# Designing a minibinder for YahA, mutation by mutation

An aromatic ring stands out at this site on the bacterial protein YahA: a phenylalanine on a strand, just past a loop with two neighbouring lysines. The binder that faces it is an 80-residue minibinder. Every structure and outcome here is computed, and nothing has been measured in a lab.

Target: MVAKTILEQLGSGKFIAMTGSKEFIDLGNGLRMNLARNKTSANRLEIILDRETDTYTMKFFRQTFSKKTFEVSKKDIALHEGVYSDMLEEMFTSVTGLYTRL

Starting binder: LLRILKILLRILLFLARELTIDEIDEGDPGESEAASDARVEAERARMSPAEQRGAHRRLMIILPILMADYEFMRRNRIGQ

Co-folded model of the target and the binder:
Amino acid sequence: MVAKTILEQLGSGKFIAMTGSKEFIDLGNGLRMNLARNKTSANRLEIILDRETDTYTMKFFRQTFSKKTFEVSKKDIALHEGVYSDMLEEMFTSVTGLYTRL
Amino acid sequence: LLRILKILLRILLFLARELTIDEIDEGDPGESEAASDARVEAERARMSPAEQRGAHRRLMIILPILMADYEFMRRNRIGQ
Repeated sequence: MVAKTILEQLGSGKFIAMTGSKEFIDLGNGLRMNLARNKTSANRLEIILDRETDTYTMKFFRQTFSKKTFEVSKKDIALHEGVYSDMLEEMFTSVTGLYTRL
Repeated sequence: LLRILKILLRILLFLARELTIDEIDEGDPGESEAASDARVEAERARMSPAEQRGAHRRLMIILPILMADYEFMRRNRIGQ
């Protein structure tokens, strides 16, 4: 399963404990998570496998809604393509400022 | 129509909470859920008929989208 493999490559329970990410969703071709408070305004991360290149695309975005206008907004914060599995943690930290390891 | 909007808004808020979508940049940071609800209720009370019709249309568009997303998340959440 791609989503579980991604979570394992991030460090599974250690990743969760260190970063506070939660609500992990299997996208079929990737993994979505809710981000804890971090140095960006992003509150979501999607990691998608590009099978043609055997690399990941990491999309950090902010999803909100308005009780006043009844609109849901998605704003792209950062996008990193061509990420190898051994670089997922480093890229996560680079964008969010949250460490995945001690 | 205001009564219908009130019902639809409650459904919207339930779905947004279940989807863990952060509520809006329109209120004060750190505003409590109760304070946010009261502010929105006051704004709704001042709506014209035209504004009410617009709000109803937007809710009819967004609710099915959020319901579908909610069902997708329920079926695909990792870790139980």

That phenylalanine is target F70, and the binder surrounds it with L9, L12, A55 and L59. Nearby, a short binder strand pairs with the backbone of target F65, while the binder's tail lies along target F24 to L27. Each variant is made from and compared with the working design, meaning the best so far.

## T20N and N76E

What happens if binder T20 becomes an amide and N76 an acid? Computed binding goes down sharply, and both mutations are dropped. T20 touches target E23 and hydrogen-bonds to N34 and R44, while N76 pairs with the backbone of target D26. The variant cannot be placed reliably on the target, and the pair does not reveal which mutation is responsible.

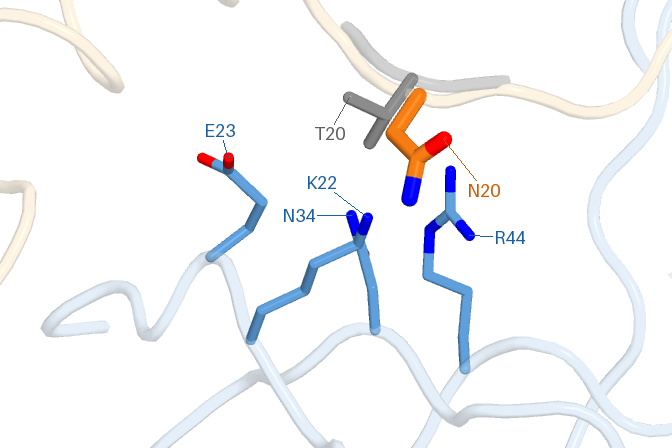
T20N, with the old side chain gray, the new one orange, and target K22, E23, N34 and R44 blue. Only one of the repeated predictions is pictured each time, with dashes for its possible hydrogen bonds; the text counts only contacts that most of the models share.

## I21A

Does binder loop residue 21 need its bulk? With alanine, computed binding holds steady. Isoleucine rests against target Q63, T64 and F65, whereas alanine only grazes target R44, so that packing seems dispensable. The working design keeps I21.

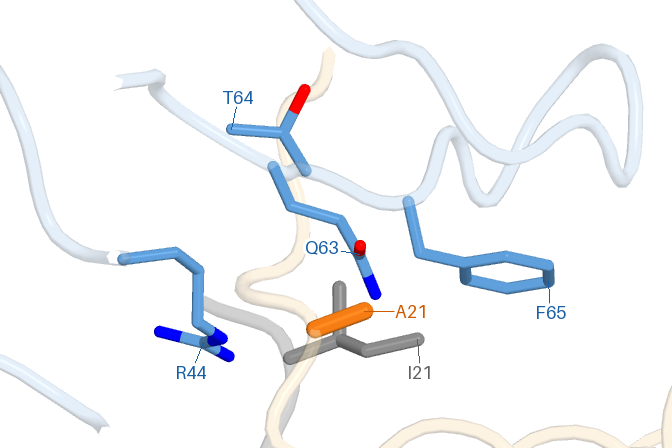
I21A beside target R44, Q63, T64 and F65.

## T20G and I62S

What about shrinking two binder side chains at once? Computed binding goes up by a large margin, and this variant becomes the working design. G20 gives up threonine's hydrogen bonds, but its neighbour L19 gains a backbone hydrogen bond to target N34. In helix 3, S62 trades packing against target V72 for a hydrogen bond to the F70 backbone. A more flexible loop, the new polar contact or both could account for the gain.

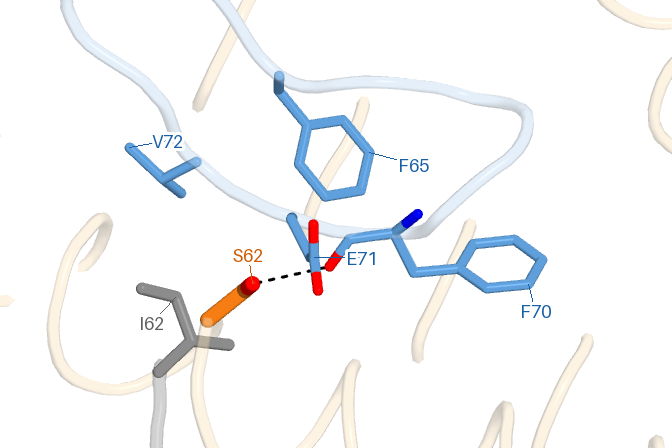
I62S near target F65, F70, E71 and V72.

## N76W

How does tryptophan fare at the end of binder helix 3? Computed binding goes down steeply, so N76 stays. The backbone hydrogen bond to target D26 survives, although binder I78 loses touch with target K4. Asparagine readily adopts the backbone shapes that end a helix, so it may position the tail better.

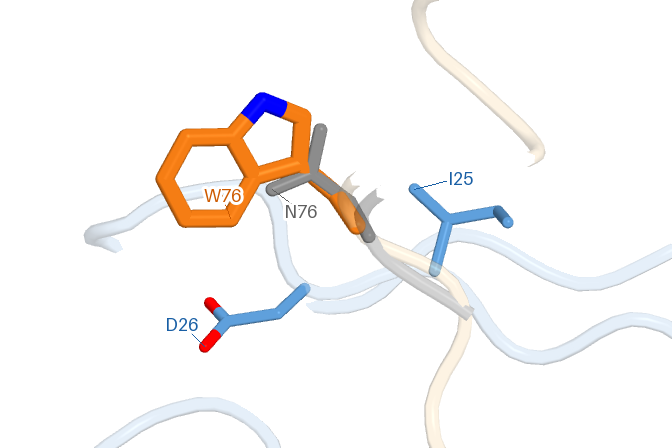
N76W next to target I25 and D26.

## I21L

Does it matter where binder residue 21 branches? With leucine, computed binding goes down, and I21 is retained. Leucine keeps the contact with target Q63 and adds F65, but binder L9 leaves target F65 and binder L19 loses its bond to target N34. Since alanine is tolerated, leucine's shape may be disturbing its neighbours.

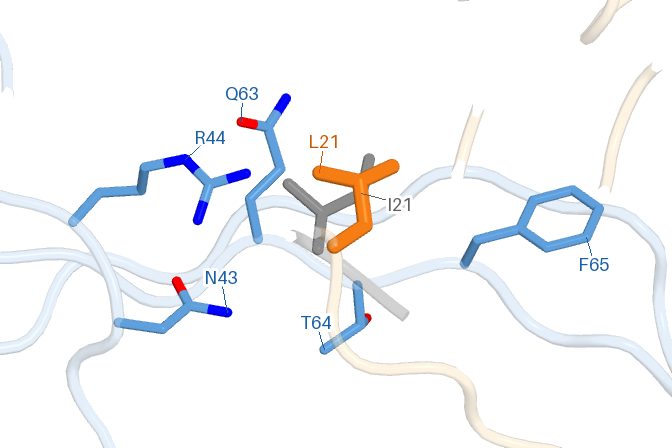
I21L with target N43, R44, Q63, T64 and F65.

## R17Y

Binder R17, in helix 1, sits near the like charge of target K67, so what does a neutral tyrosine do? It sends computed binding down, and R17 remains. Tyrosine finds no lasting target contact, and binder M47, I65 and L66 lose packing against target F70, V72 and F65, respectively. Those losses may outweigh any relief from repulsion.

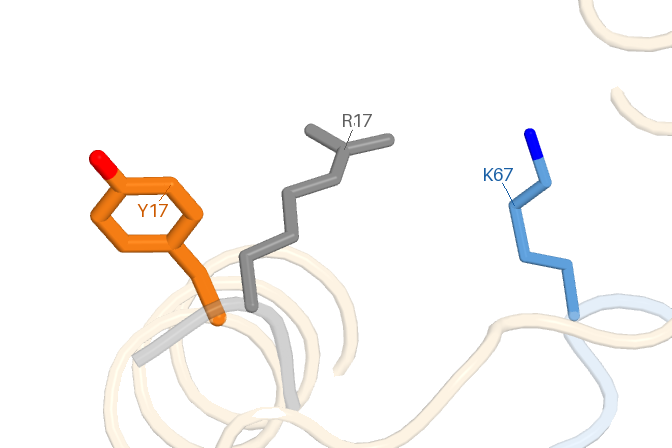
R17Y and target K67.

## N76V

Would a compact valine suit binder position 76? Computed binding goes far down, and the mutation is discarded. Where asparagine pairs with the backbone of target D26, this variant has no dependable docked arrangement. Valine's branching near the backbone may resist the shape needed at the helix end.

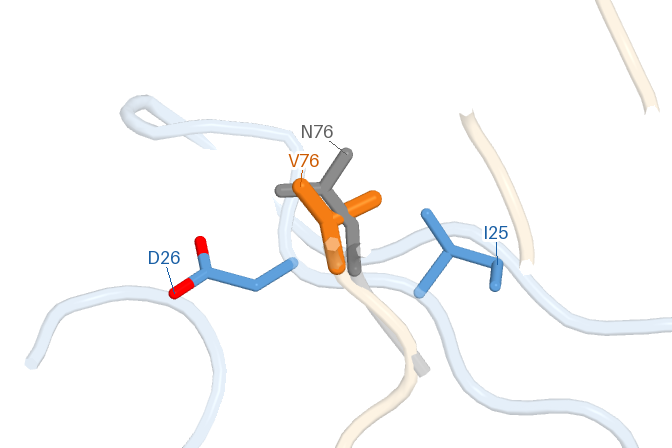
N76V alongside target I25 and D26.

## L12N and I65T

What if two greasy residues in binder helices 1 and 3 turn polar? Computed binding hardly moves, and neither mutation is kept. N12 still lies against target F65 and T65 against target V72, while binder E26 gains a salt bridge to target K68. The preserved contacts may explain the tolerance.

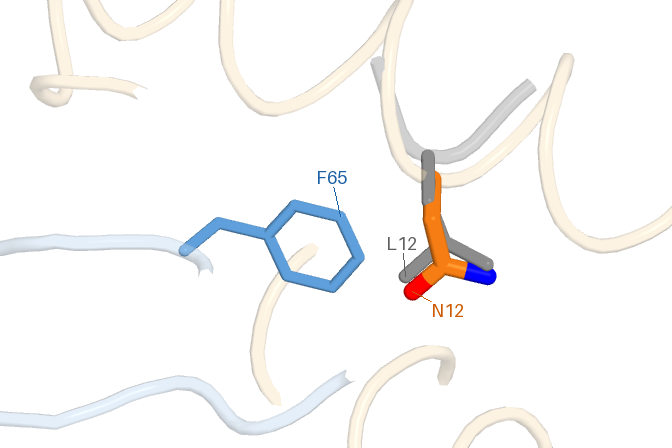
L12N beside target F65.

## A55W

What does a large ring do at binder position 55, facing target F70? Computed binding goes down, leaving A55 in place. Tryptophan keeps the F70 contact and adds a hydrogen bond to the backbone of target K68. However, binder L9 and L13 come away from target F65, and binder L19 from target N34, which suggests that the bulk displaces helix 1.

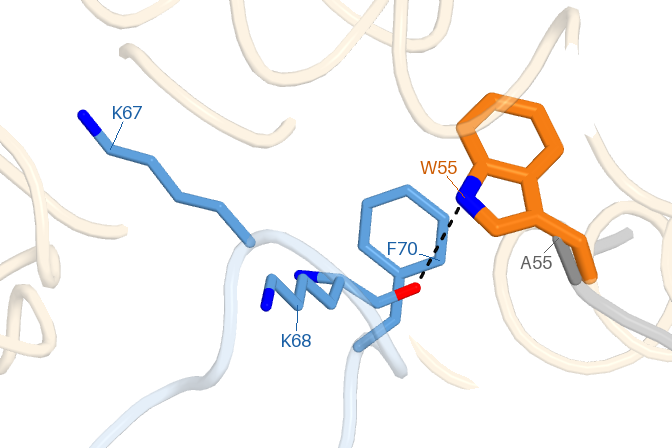
A55W with target K67, K68 and F70.

## E23Y

How does tyrosine compare with glutamate on the binder's short strand? Computed binding goes down, so binder E23 stays. Both residues touch target T64, and tyrosine also pairs with the F65 backbone. Again, though, binder L9 and L13 lose target F65 and binder L19 loses target N34, so the local gain may come at the expense of helix 1.

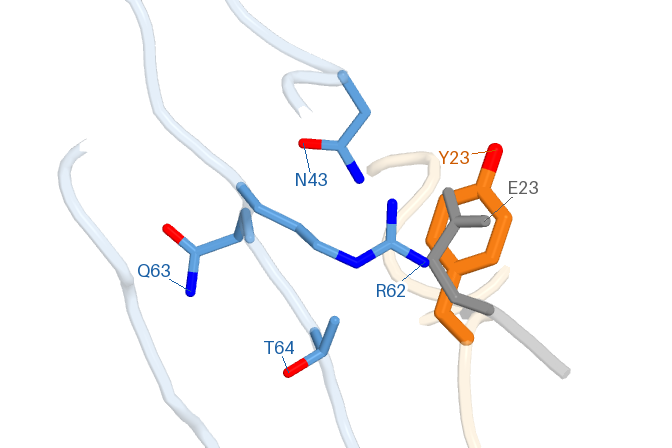
Binder E23Y near target N43, R62, Q63 and T64.

## L59M

What follows when leucine in binder helix 3 becomes methionine? Computed binding goes up, and M59 joins the working design. Both side chains press against target F70, and the only added contact is a distant one, between binder N76 and target D26. The unbranched, flexible methionine plausibly moulds itself better to the ring.

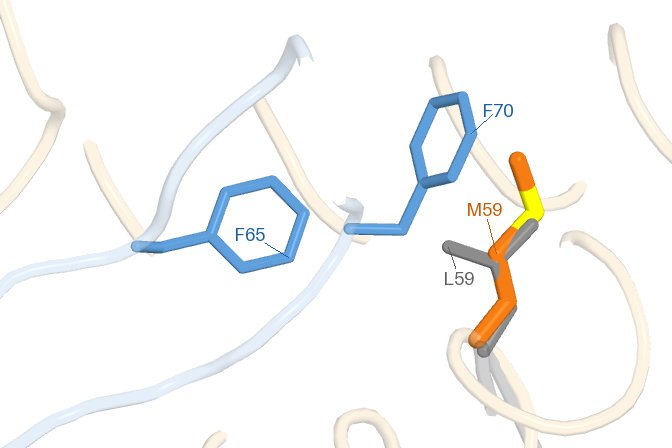
L59M beside target F65 and F70.

## D69Q

Can a neutral amide stand in for the acid at binder position 69? Computed binding goes down drastically, and D69 is retained. From helix 3, aspartate forms salt bridges with target R32 and R44, whereas the glutamine variant has no trustworthy placement. The arginines probably need a negative partner, though glutamine's extra length could also matter.

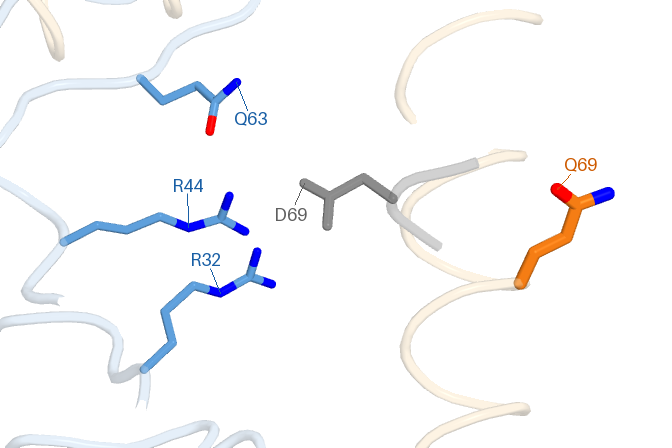
D69Q, laid onto the earlier design's pose, with target R32, R44 and Q63.

## I61R

What does a positive charge do at binder position 61, in helix 3? Computed binding is essentially unchanged, and I61 stays. Isoleucine has no consistent target contact, and arginine merely brushes target E71. The position seems too peripheral for those opposite charges to count.

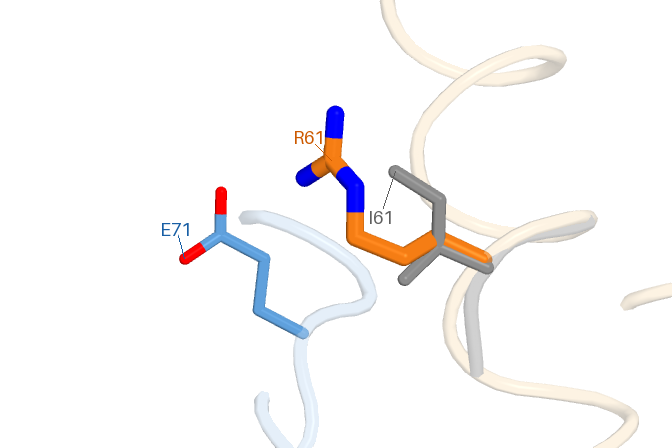
I61R and target E71.

## E26Q and N76L

What if binder loop residue E26 loses its charge while N76 becomes leucine? Computed binding goes down heavily, and neither mutation carries forward. Q26 loses a faint contact with target K68. L76 keeps the backbone bond to target D26 but no longer nestles against it, and binder F72 leaves target L27. The single mutations at 76 make leucine the likelier cause, though this pair cannot prove it.

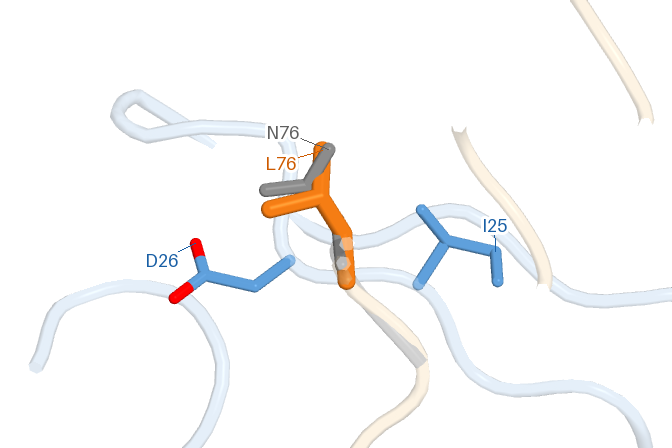
N76L next to target I25 and D26.

## R58T

Does binder helix 3 need a long arginine at position 58? Threonine leaves computed binding about level, so R58 remains. The hydrogen bond to the backbone of target T69 gives way to packing against F70, while contact with E71 persists. One interaction may offset the other.

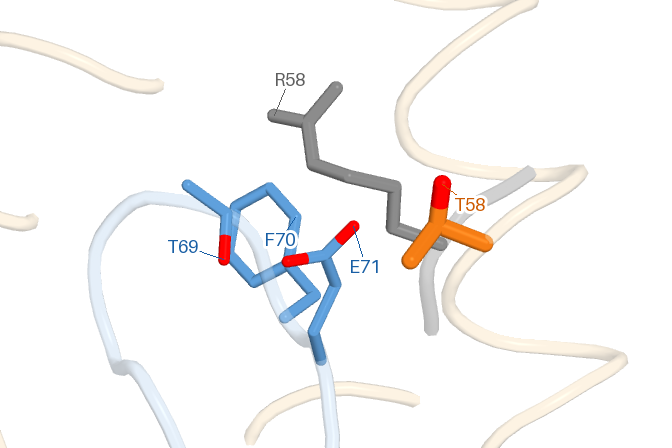
R58T with target T69, F70 and E71.

## L13F and I65M

How do phenylalanine in binder helix 1 and methionine in helix 3 fare together? Computed binding goes down a long way, and both are set aside. F13 keeps target F65 and K67 and also reaches F70, while M65 still meets target V72. Binder L9 loses target F65, hinting at crowding around the rings, but neither mutation is tested alone.

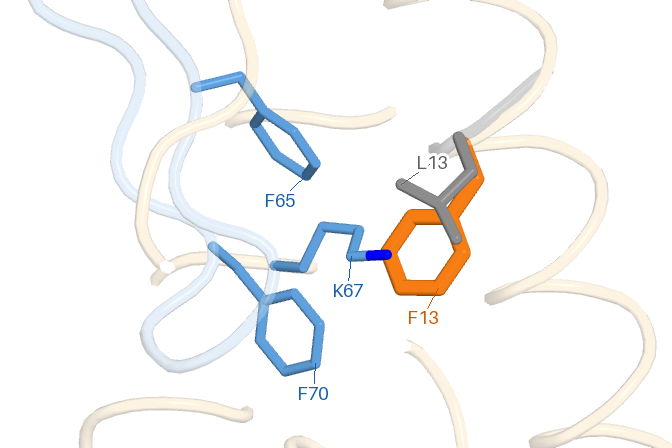
L13F among target F65, K67 and F70.

## I21T and E23R

What comes of threonine in the binder's loop and arginine on its strand? Computed binding goes down markedly, and the working design stands. T21 preserves isoleucine's contacts with target Q63, T64 and F65. Binder E23, which now pairs with the backbone of target F65, becomes an arginine that only skims target R62 and T64. Binder D69 also loses its salt bridge to target R44. Positive charge may suit this basic patch poorly, but threonine could contribute too.

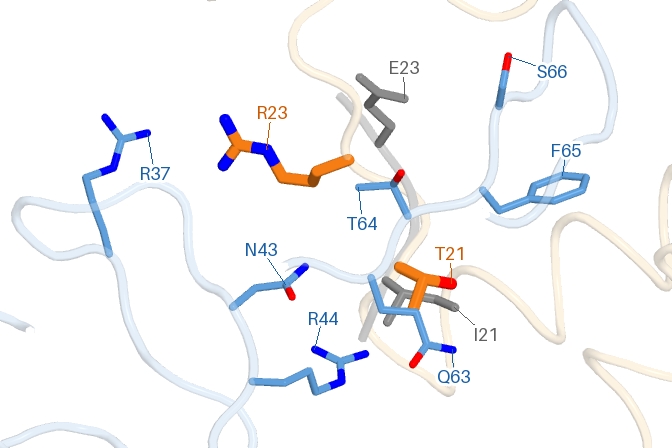
Binder I21T and E23R near target R37, N43, R44 and Q63 to S66.

## R44L

What happens when the binder's own R44, in helix 2, becomes leucine? Computed binding goes up, and the working design takes on L44. Arginine has no stable partner on the target, whereas leucine settles against target F70. Binder V40 also reaches that ring, and binder D37 gains a salt bridge to target K67, although binder L9 leaves target F65. A fuller nonpolar pocket around F70 is the likely benefit.

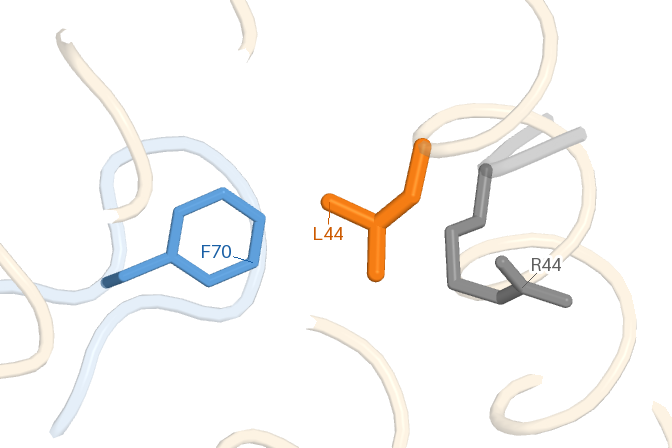
Binder R44L beside target F70.

## M47L

How does leucine do in the binder loop after helix 2? Computed binding stays much the same, and M47 is kept. Methionine touches target F70 while leucine makes no regular target contact, so this edge of the pocket appears to contribute little.

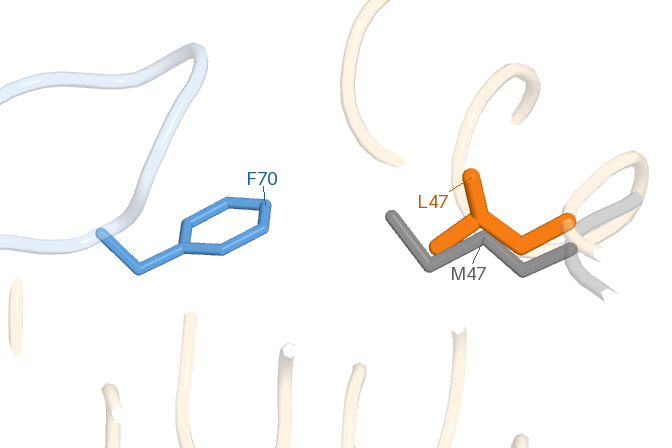
M47L and target F70.

## The design with T20G, R44L, L59M and I62S

The best design overall carries these four mutations. Its computed binding is far above that of the start, and its interface is predicted with confidence.

Final binder: LLRILKILLRILLFLARELGIDEIDEGDPGESEAASDARVEAELARMSPAEQRGAHRRMMISLPILMADYEFMRRNRIGQ

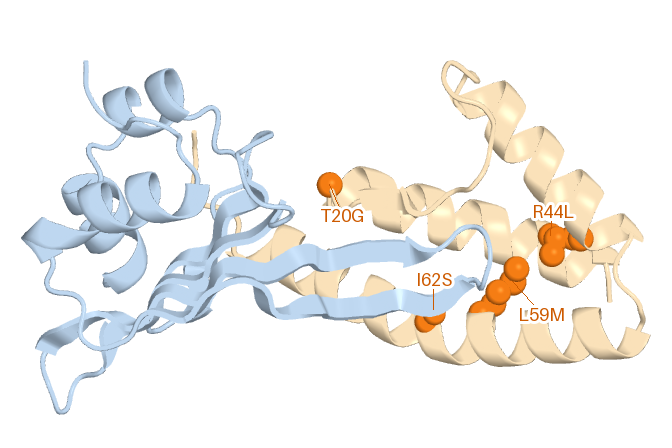
The whole final complex, with the target pale blue, the binder pale orange and the side chains that differ from the start as orange spheres.

## What YahA wants from a binder

Around target F70, the predictions favor a pocket of aliphatic side chains, with leucine at binder position 44, methionine at 59 and a small alanine at 55. They also favor glycine at 20 together with serine at 62, which bonds to the backbone of target F70 and V72.

Elsewhere, the modelled interface relies on binder D69, an acid facing target R32 and R44, and on binder N76, where the tail meets target D26. Every variant that replaces either has far lower computed binding. Binder D22 and I24 pair with the target strand around F65, and binder I78 with target F24, but no variant tests them.

The predictions argue against aromatic bulk at binder positions 17, 23 and 55, against leucine at 21, and against the pairs L13F with I65M and I21T with E23R. Binder positions 47, 58 and 61 tolerate the mutations tried. A new contact is best judged against the whole interface, since several variants that gain one locally lose others and have lower computed binding.